Biochemist: The target is a Dabb family protein from Subtercola lobariae: MIQHTIVFSFTDRQAEEQDAFIAEIRSICLDSGLATDFVSTRHIAAPTDEYARVFVSSAMVRMTCESLKTLEQLAVSAPLLGFQHREQDRKPYGVVWINHAPLA

The starting binder is a nanobody, numbered sequentially along its chain: QVQLVESGGGLVQAGGSLRLSCAASGSTIRIIIFGWYRQAPGKQRELVAAISYGGVTEYADSVKGRFTISRDNAKNTVYLQMNSLKPGDTAVYYCNLFANEGFQLGEYWGQGTQVTVSS

Co-folded model of the target and the binder:
């Protein structure tokens, strides 16, 4: 079992649009049968955000896959590729991720 | 900036084969996913095949068993071997890639190469 944690940076999306984005990617990932335990949270604004040297990210999601191969199969799936093409065309967004052992 | 150069399209008789190539050039980038898409006149562009960084592949049902996607990491090149071609495979074929560019997920498309399969 591995976990895949993604941090998104949305520059042109309001809170409602970010929530819609997260809800759709959650459905795609869970409906694939390749990922489980999808959780998400949004950034909590703080005065120290102005001191970030790169970006303050907008949201985090995490999901569980059986293996790295299963995660890669999800990544090349037609529903997820279609979602990524559509959303990047609509409003480009930033993404970084980490694959890690399950958290205790 | 990434440039995509596609090659290998053309006219072929039904039952024949073609190999498409797409080379990515430009600054040093890490290519996460290569994909081949196709679009016939009056139709929506559709996924044909995709290959992950780790070599995991996905194919459209209409091409499984006939087409094979592969990548050469040393050349930043993706290939599509198309066997047993049918008139229904006639389309413009597009190379696509996703690459990580800092915090931005970069998406790039080729100009397209025509594949025409005659009866």
């Amino acid at each position: 079992m591995i976990q895949h944690t993604i941090v998104f940076s949305f520059t042109d999306r309001q809170a409602e649009e970010q929530d819609a984005f997260i809800a759709e990617i959650r459905s795609i990932c869970l409906d694939s049968g390749l990922a489980t335990d999808f959780v998400s949270t949004r950034h909590i604004a703080a005065p120290t955000d102005e001191y970030a040297r790169v970006f303050v990210s907008s949201a985090m999601v995490r999901m569980t896959c059986e293996s790295l191969k299963t995660l890669e199969q999800l990544a090349v799936s037609a529903p997820l590729l279609g979602f990524q093409h559509r959303e990047q065309d609509r409003k480009p967004y930033g993404v970084v991720w980490i694959n890690h052992a399950p958290l205790a | 900036q990434v440039q995509l150069v596609e090659s290998g399209g053309g006219l072929v008789q039904a039952g024949g084969s073609l190999r498409l190539s797409c080379a990515a050039s430009g600054s040093t980038i890490r290519i996460i996913i290569f994909g081949w898409y196709r679009q016939a006149p009056g139709k929506q562009r559709e996924l044909v095949a995709a290959i992950s960084y780790g070599g995991v592949t996905e194919y459209a049902d209409s091409v499984k068993g006939r087409f094979t996607i592969s990548r050469d990491n040393a050349k930043n090149t993706v290939y599509l071997q198309m066997n047993s071609l049918k008139p229904g495979d006639t389309a413009v074929y597009y190379c696509n890639l996703f690459a990580n560019e800092g915090f931005q997920l970069g998406e790039y498309w080729g100009q397209g190469t025509q594949v025409t399969v005659s009866s």

How does it sit?

Structural biologist: Its CDR2 meets a helical patch at target Glu72, Gln73 and Val76. CDR3 and some framework residues surround target His85, and CDR3 also reaches the strand holding Val95 and Val96. All structures and outcomes here are computed predictions, unverified by measurement.

Biochemist: The first trial is E58M, in CDR2. What happens?

Structural biologist: Computed binding stays about level. Methionine keeps the contact with target Val76 but loses glutamate's hydrogen bond to Gln73. Binder Thr57 also loses its bond to Gln73, while binder Asn96 gains one to His85, perhaps compensating. The parent sequence stays.

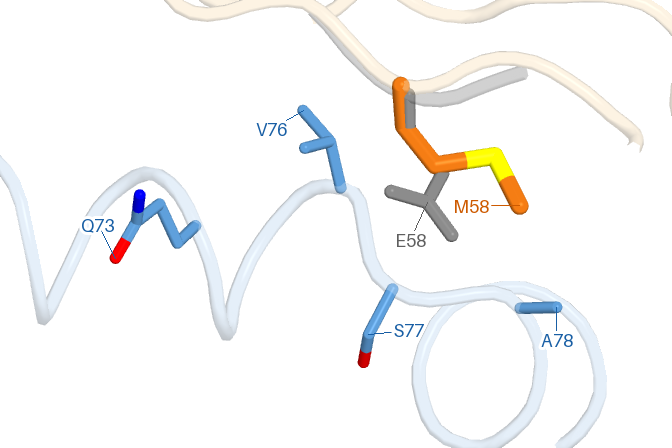
E58M near target Gln73 and Val76, with the old side chain gray, the new one orange and target residues blue. These views use one predicted model apiece and draw its polar contacts as dashes; a bond that most other predictions lack is treated as absent in the text.

Biochemist: And V56L/L105F, in CDR2 and CDR3?

Structural biologist: The pair is expected to reduce affinity sharply. Both larger side chains reach further, Leu56 to target Lys69 and Phe105 to Trp97, but binder residues 57 and 58 lose their hydrogen bonds to Gln73. Extra bulk may displace CDR2, though neither replacement can be singled out.

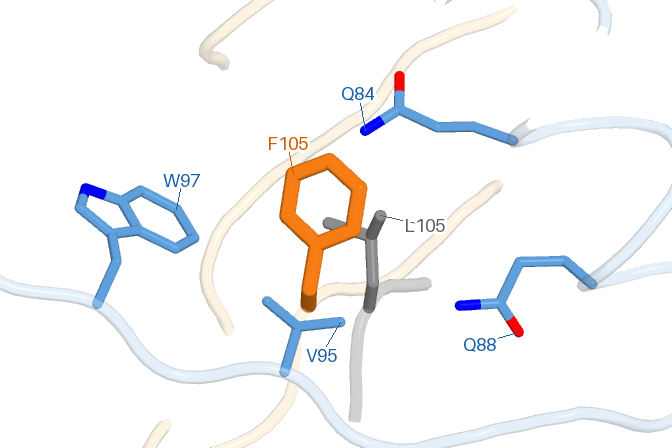
L105F with target Val95 and Trp97.

Biochemist: What about E58S/G102L?

Structural biologist: The predicted effect is neutral. Ser58 bonds to the backbone of target Val76 instead of to Gln73, and Leu102 in CDR3 finds no lasting contact. Binder Asn96 gains a bond to His85, while Thr57 and Phe103 lose their backbone bonds to the target. Neither replacement is kept.

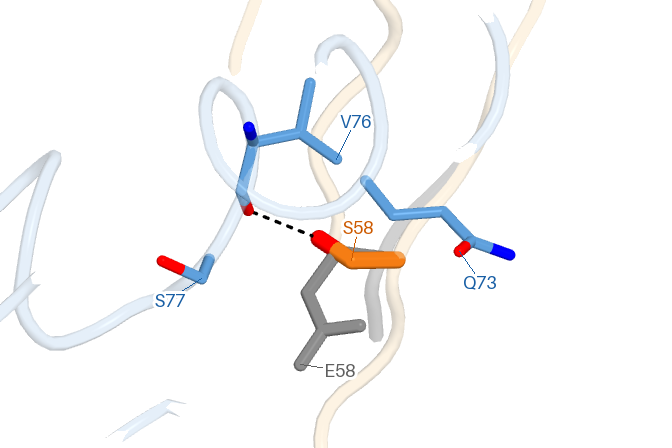
E58S with target Gln73, Val76 and Ser77.

Biochemist: How does I51S/F103Y fare?

Structural biologist: Computed binding goes down. Binder residue 51 only grazes target Val76 either way. Phe103 lies against target Val54, Phe55 and Val96, with a backbone bond to Val95, whereas tyrosine retains only Val54. Binder Gly54 and Leu105 lose contacts too. The hydroxyl may suit this greasy patch poorly, or Ser51 may unsettle CDR2.

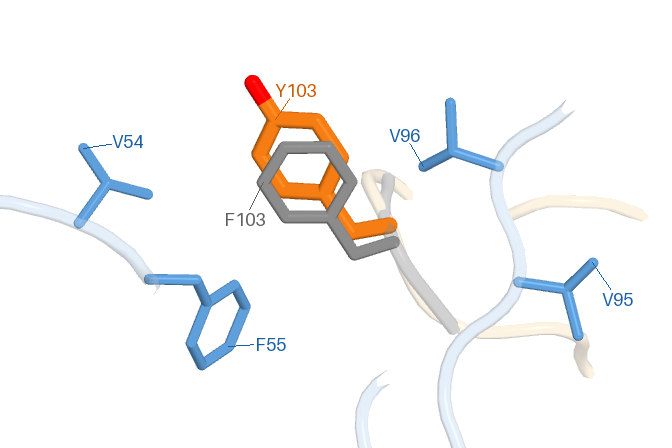
F103Y with target Val54, Phe55, Val95 and Val96.

Biochemist: And I51W alone?

Structural biologist: The predicted effect is strongly negative, and the nanobody has no reliable placement. Ile51 hardly meets the target, so contacts don't explain this. Tryptophan might disrupt the binder's own core.

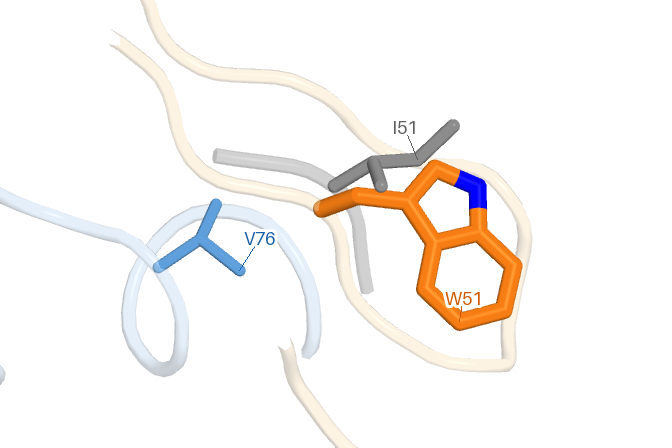
I51W near target Val76.

Biochemist: What does S52D do, next door?

Structural biologist: It is expected to reduce affinity greatly, leaving the binding mode uncertain. Binder Ser52 donates a hydrogen bond to target Glu72. Aspartate normally cannot, and would probably be repelled by that carboxylate.

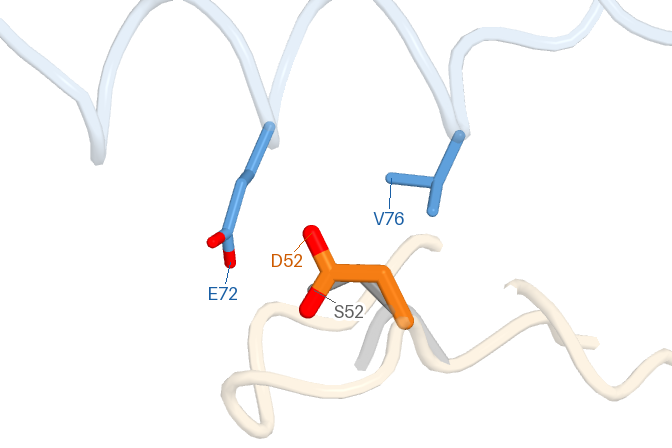
S52D laid onto the earlier design's pose, with target Glu72 and Val76.

Biochemist: And S52G/N96R?

Structural biologist: Computed binding goes down steeply, again without a dependable arrangement. Glycine removes the hydroxyl that holds target Glu72, while arginine adds bulk and charge where binder Asn96 just brushes His85. Either could be responsible.

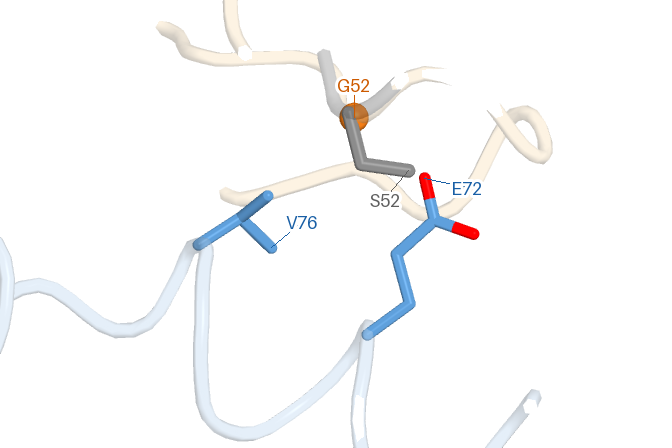
S52G with target Glu72 and Val76.

Biochemist: What comes of I32R/A50G, in CDR1 and CDR2?

Structural biologist: The predicted effect is heavily negative, and the model cannot settle on a complex. In the parent sequence, Ile32 touches target Trp97 and Ala50 touches Val76. Changing both nonpolar contacts may be too costly, but their shares are unknown.

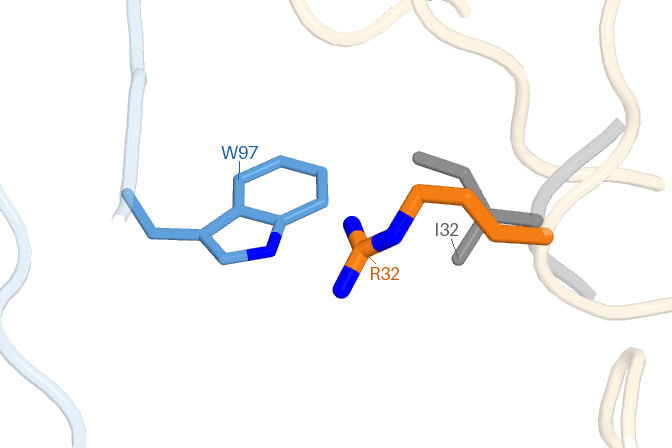
I32R with target Trp97.

Biochemist: How about F98W, in CDR3?

Structural biologist: This replacement is expected to enhance affinity. Phenylalanine contacts target Leu81, Gln84 and His85, and tryptophan trades Leu81 for Gln88. Its broader, slightly polar ring plausibly suits this polar helix face. The variant becomes the parent sequence.

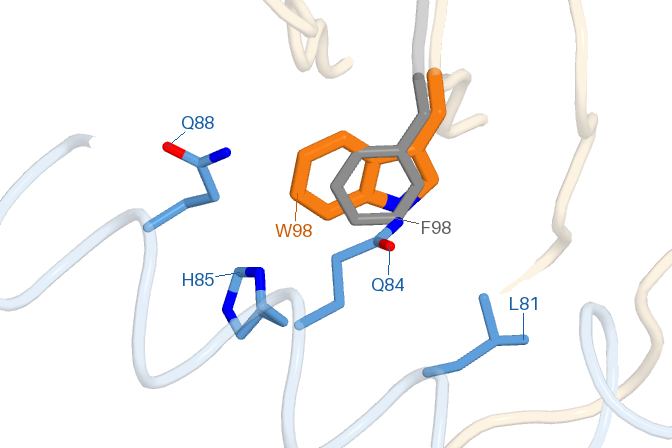
F98W with target Leu81, Gln84, His85 and Gln88.

Biochemist: And S52Q/L105V on that background?

Structural biologist: Computed binding goes down drastically, with no trustworthy docking. Glutamine may be too long to reproduce serine's bond to target Glu72, and valine may fall short of target Val95, which leucine touches. This trial cannot separate the two.

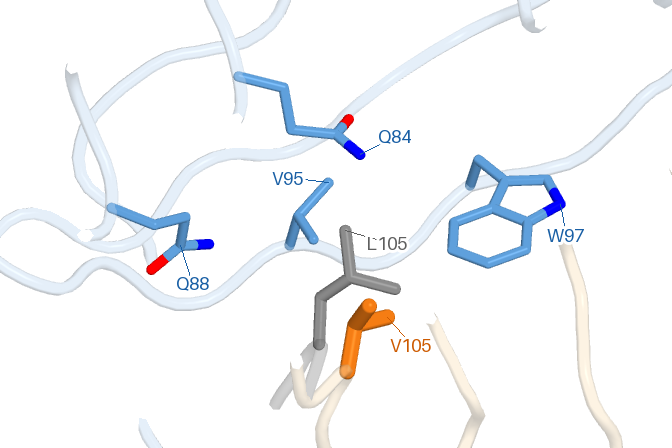
L105V laid onto the earlier design's pose, with target Val95 and Trp97.

Biochemist: What does F103W give?

Structural biologist: Predicted affinity is essentially unchanged. Tryptophan keeps the contacts with target Val54, Phe55 and Val96, plus the backbone bond to Val95. The patch seems to accept a larger ring without rewarding it, so Phe103 stays.

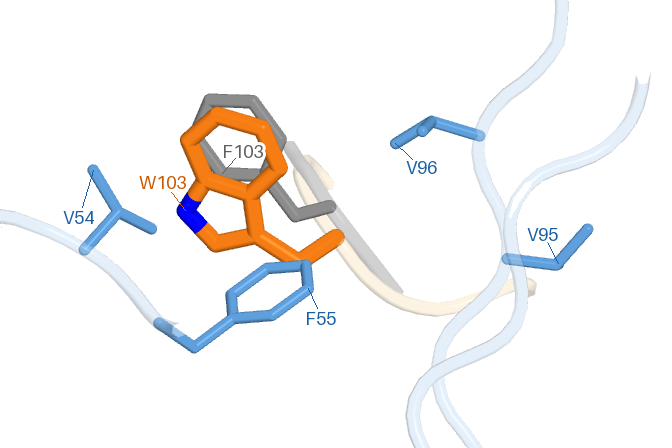
F103W with target Val54, Phe55, Val95 and Val96.

Biochemist: And V56A?

Structural biologist: Computed binding goes up. Alanine still touches target Glu72 and Gln73. Binder Glu58 gains a hydrogen bond to the backbone of Ala78, although binder Ala50 leaves Val76. A smaller side chain may let CDR2 settle more comfortably against the helix. Ala56 joins the parent sequence.

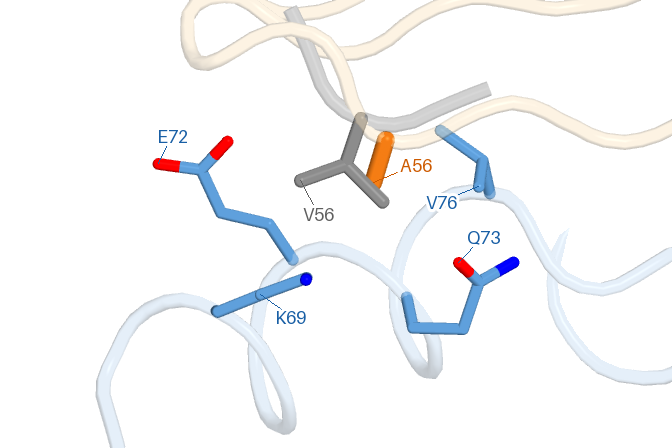
V56A with target Lys69, Glu72, Gln73 and Val76.

Biochemist: What happens with W98F/Q104R?

Structural biologist: The predicted effect is negative, so Trp98 stays. Phenylalanine returns to target Leu81 and gives up Gln88. Binder Gln104 skims target Tyr93, Gly94 and Val95, and arginine skims only Val95. Undoing the earlier gain at 98 is a likely cause, though arginine may contribute.

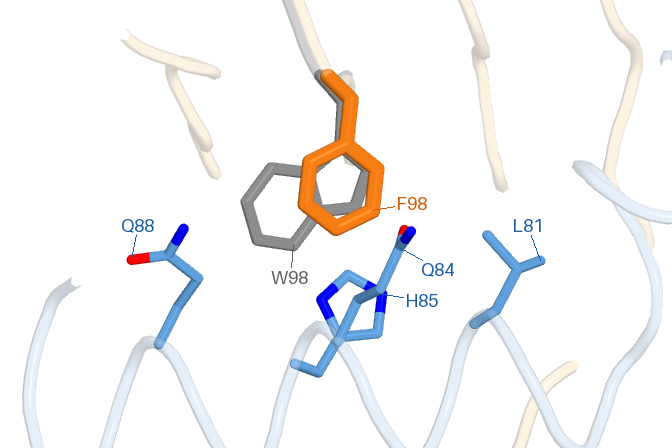
W98F with target Leu81, Gln84, His85 and Gln88.

Biochemist: And E58N/N100L?

Structural biologist: Together they are expected to enhance affinity. Asn58 bonds to the backbone of target Val76 rather than Ala78. In CDR3, Leu100 rests against target Trp97, which asparagine scarcely reached, a natural pairing of nonpolar surfaces. Binder Ala50 regains Val76 and Gln104 bonds to the backbone of Tyr93, while binder Ile32 loses Trp97 and Tyr37 loses His85. The credit cannot be divided, and both replacements enter the parent sequence.

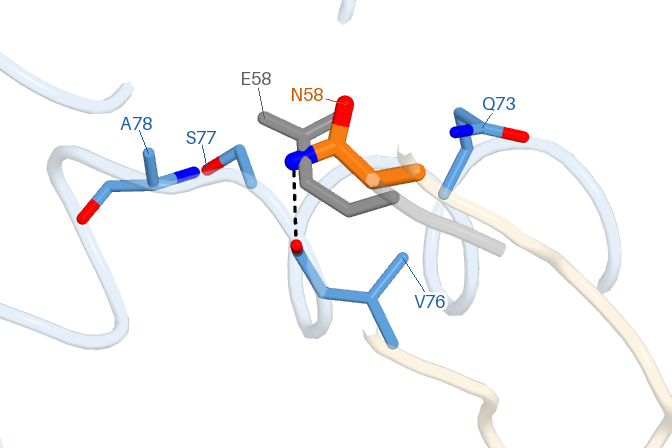
E58N with target Gln73, Val76, Ser77 and Ala78.

Biochemist: What about S52N?

Structural biologist: Computed binding goes down sharply. Asparagine bonds to the backbone of target Glu72 and leans on Val76, but binder Gly54 loses its bond to Glu72 and Ile33 loses Ala75. Every substitute tried here has fared badly, alone or paired, suggesting that both serine's small size and its hydroxyl matter.

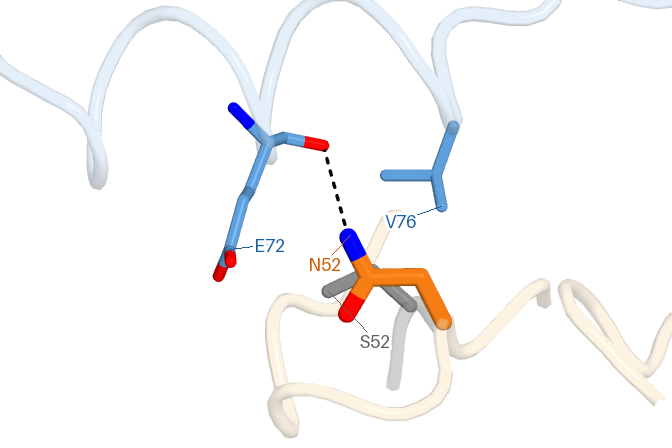
S52N with target Glu72 and Val76.

Biochemist: And F103I?

Structural biologist: The predicted effect is negligible. Isoleucine exchanges target Val54 for Gly94 while keeping Phe55, Val96 and the backbone bond to Val95. Hydrophobic character apparently matters more than a ring. The parent sequence stands.

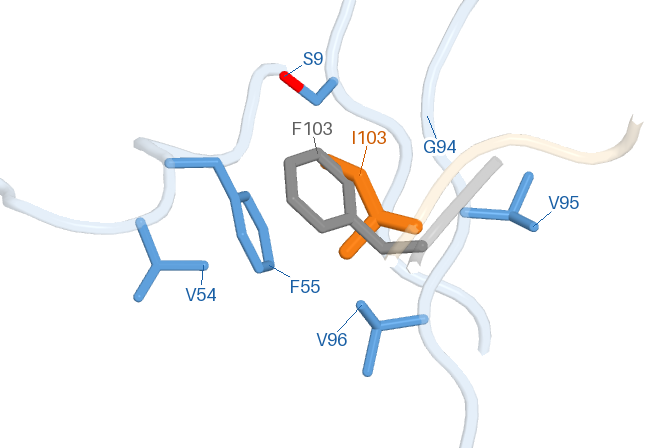
F103I with target Val54, Phe55, Gly94, Val95 and Val96.

Biochemist: What does T57A do?

Structural biologist: Computed binding hardly moves. Binder residue 57 holds target Gln73 through its backbone, which alanine can do too. Binder Gln104 loses its bond to Tyr93 without evident cost. Thr57 is retained.

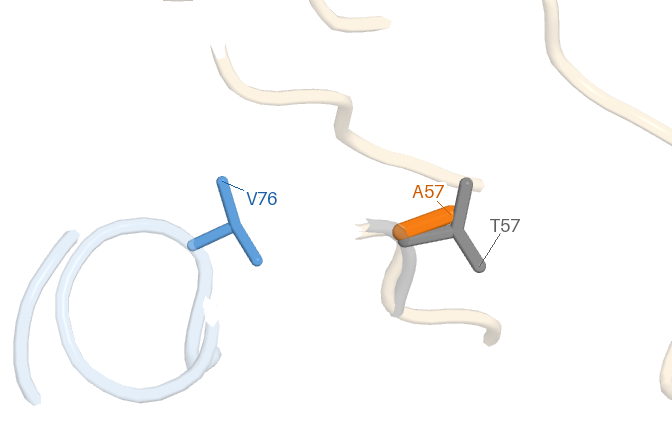
T57A near target Val76.

Biochemist: Which design comes out best overall?

Structural biologist: The one carrying V56A/E58N/F98W/N100L, with a confidently modelled interface and predicted binding far stronger than at the start: QVQLVESGGGLVQAGGSLRLSCAASGSTIRIIIFGWYRQAPGKQRELVAAISYGGATNYADSVKGRFTISRDNAKNTVYLQMNSLKPGDTAVYYCNLWALEGFQLGEYWGQGTQVTVSS

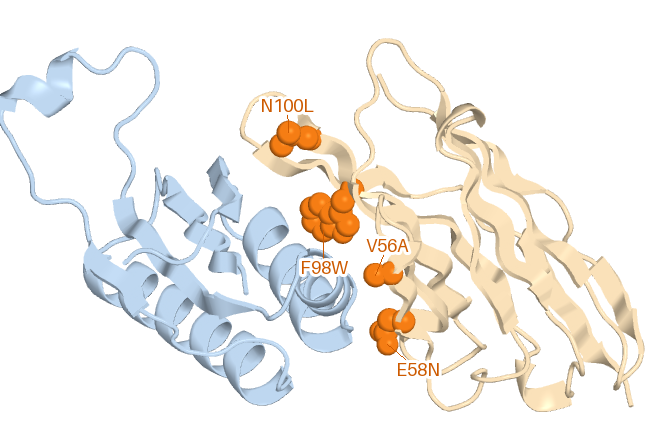
The final complex, with the target pale blue, the binder pale orange and the side chains that differ from the start as orange spheres.

Biochemist: So what does this target want from a binder?

Structural biologist: At target Glu72, Gln73 and Val76, the predictions favor a compact CDR2: serine at 52, alanine at 56, and backbone hydrogen bonds from 54 and 57. Position 58 is tolerant, with asparagine favored alongside leucine at 100, which covers target Trp97.

They also favor tryptophan at binder 98 against target Gln84, His85 and Gln88. Binder 103 suits phenylalanine, tryptophan or isoleucine against target Phe55 and Val96, with its backbone bonded to Val95. Binder Ile33, Leu105 and Glu107 keep their contacts with target Val76, Val95 and His85 respectively, though none is varied alone.

They argue against replacing binder Ser52 or putting tryptophan at 51. More tentatively, since these appear only in pairs, they disfavor extra bulk at 56, tyrosine at 103, arginine at 32, 96 or 104, glycine at 50, serine at 51, and changing Leu105.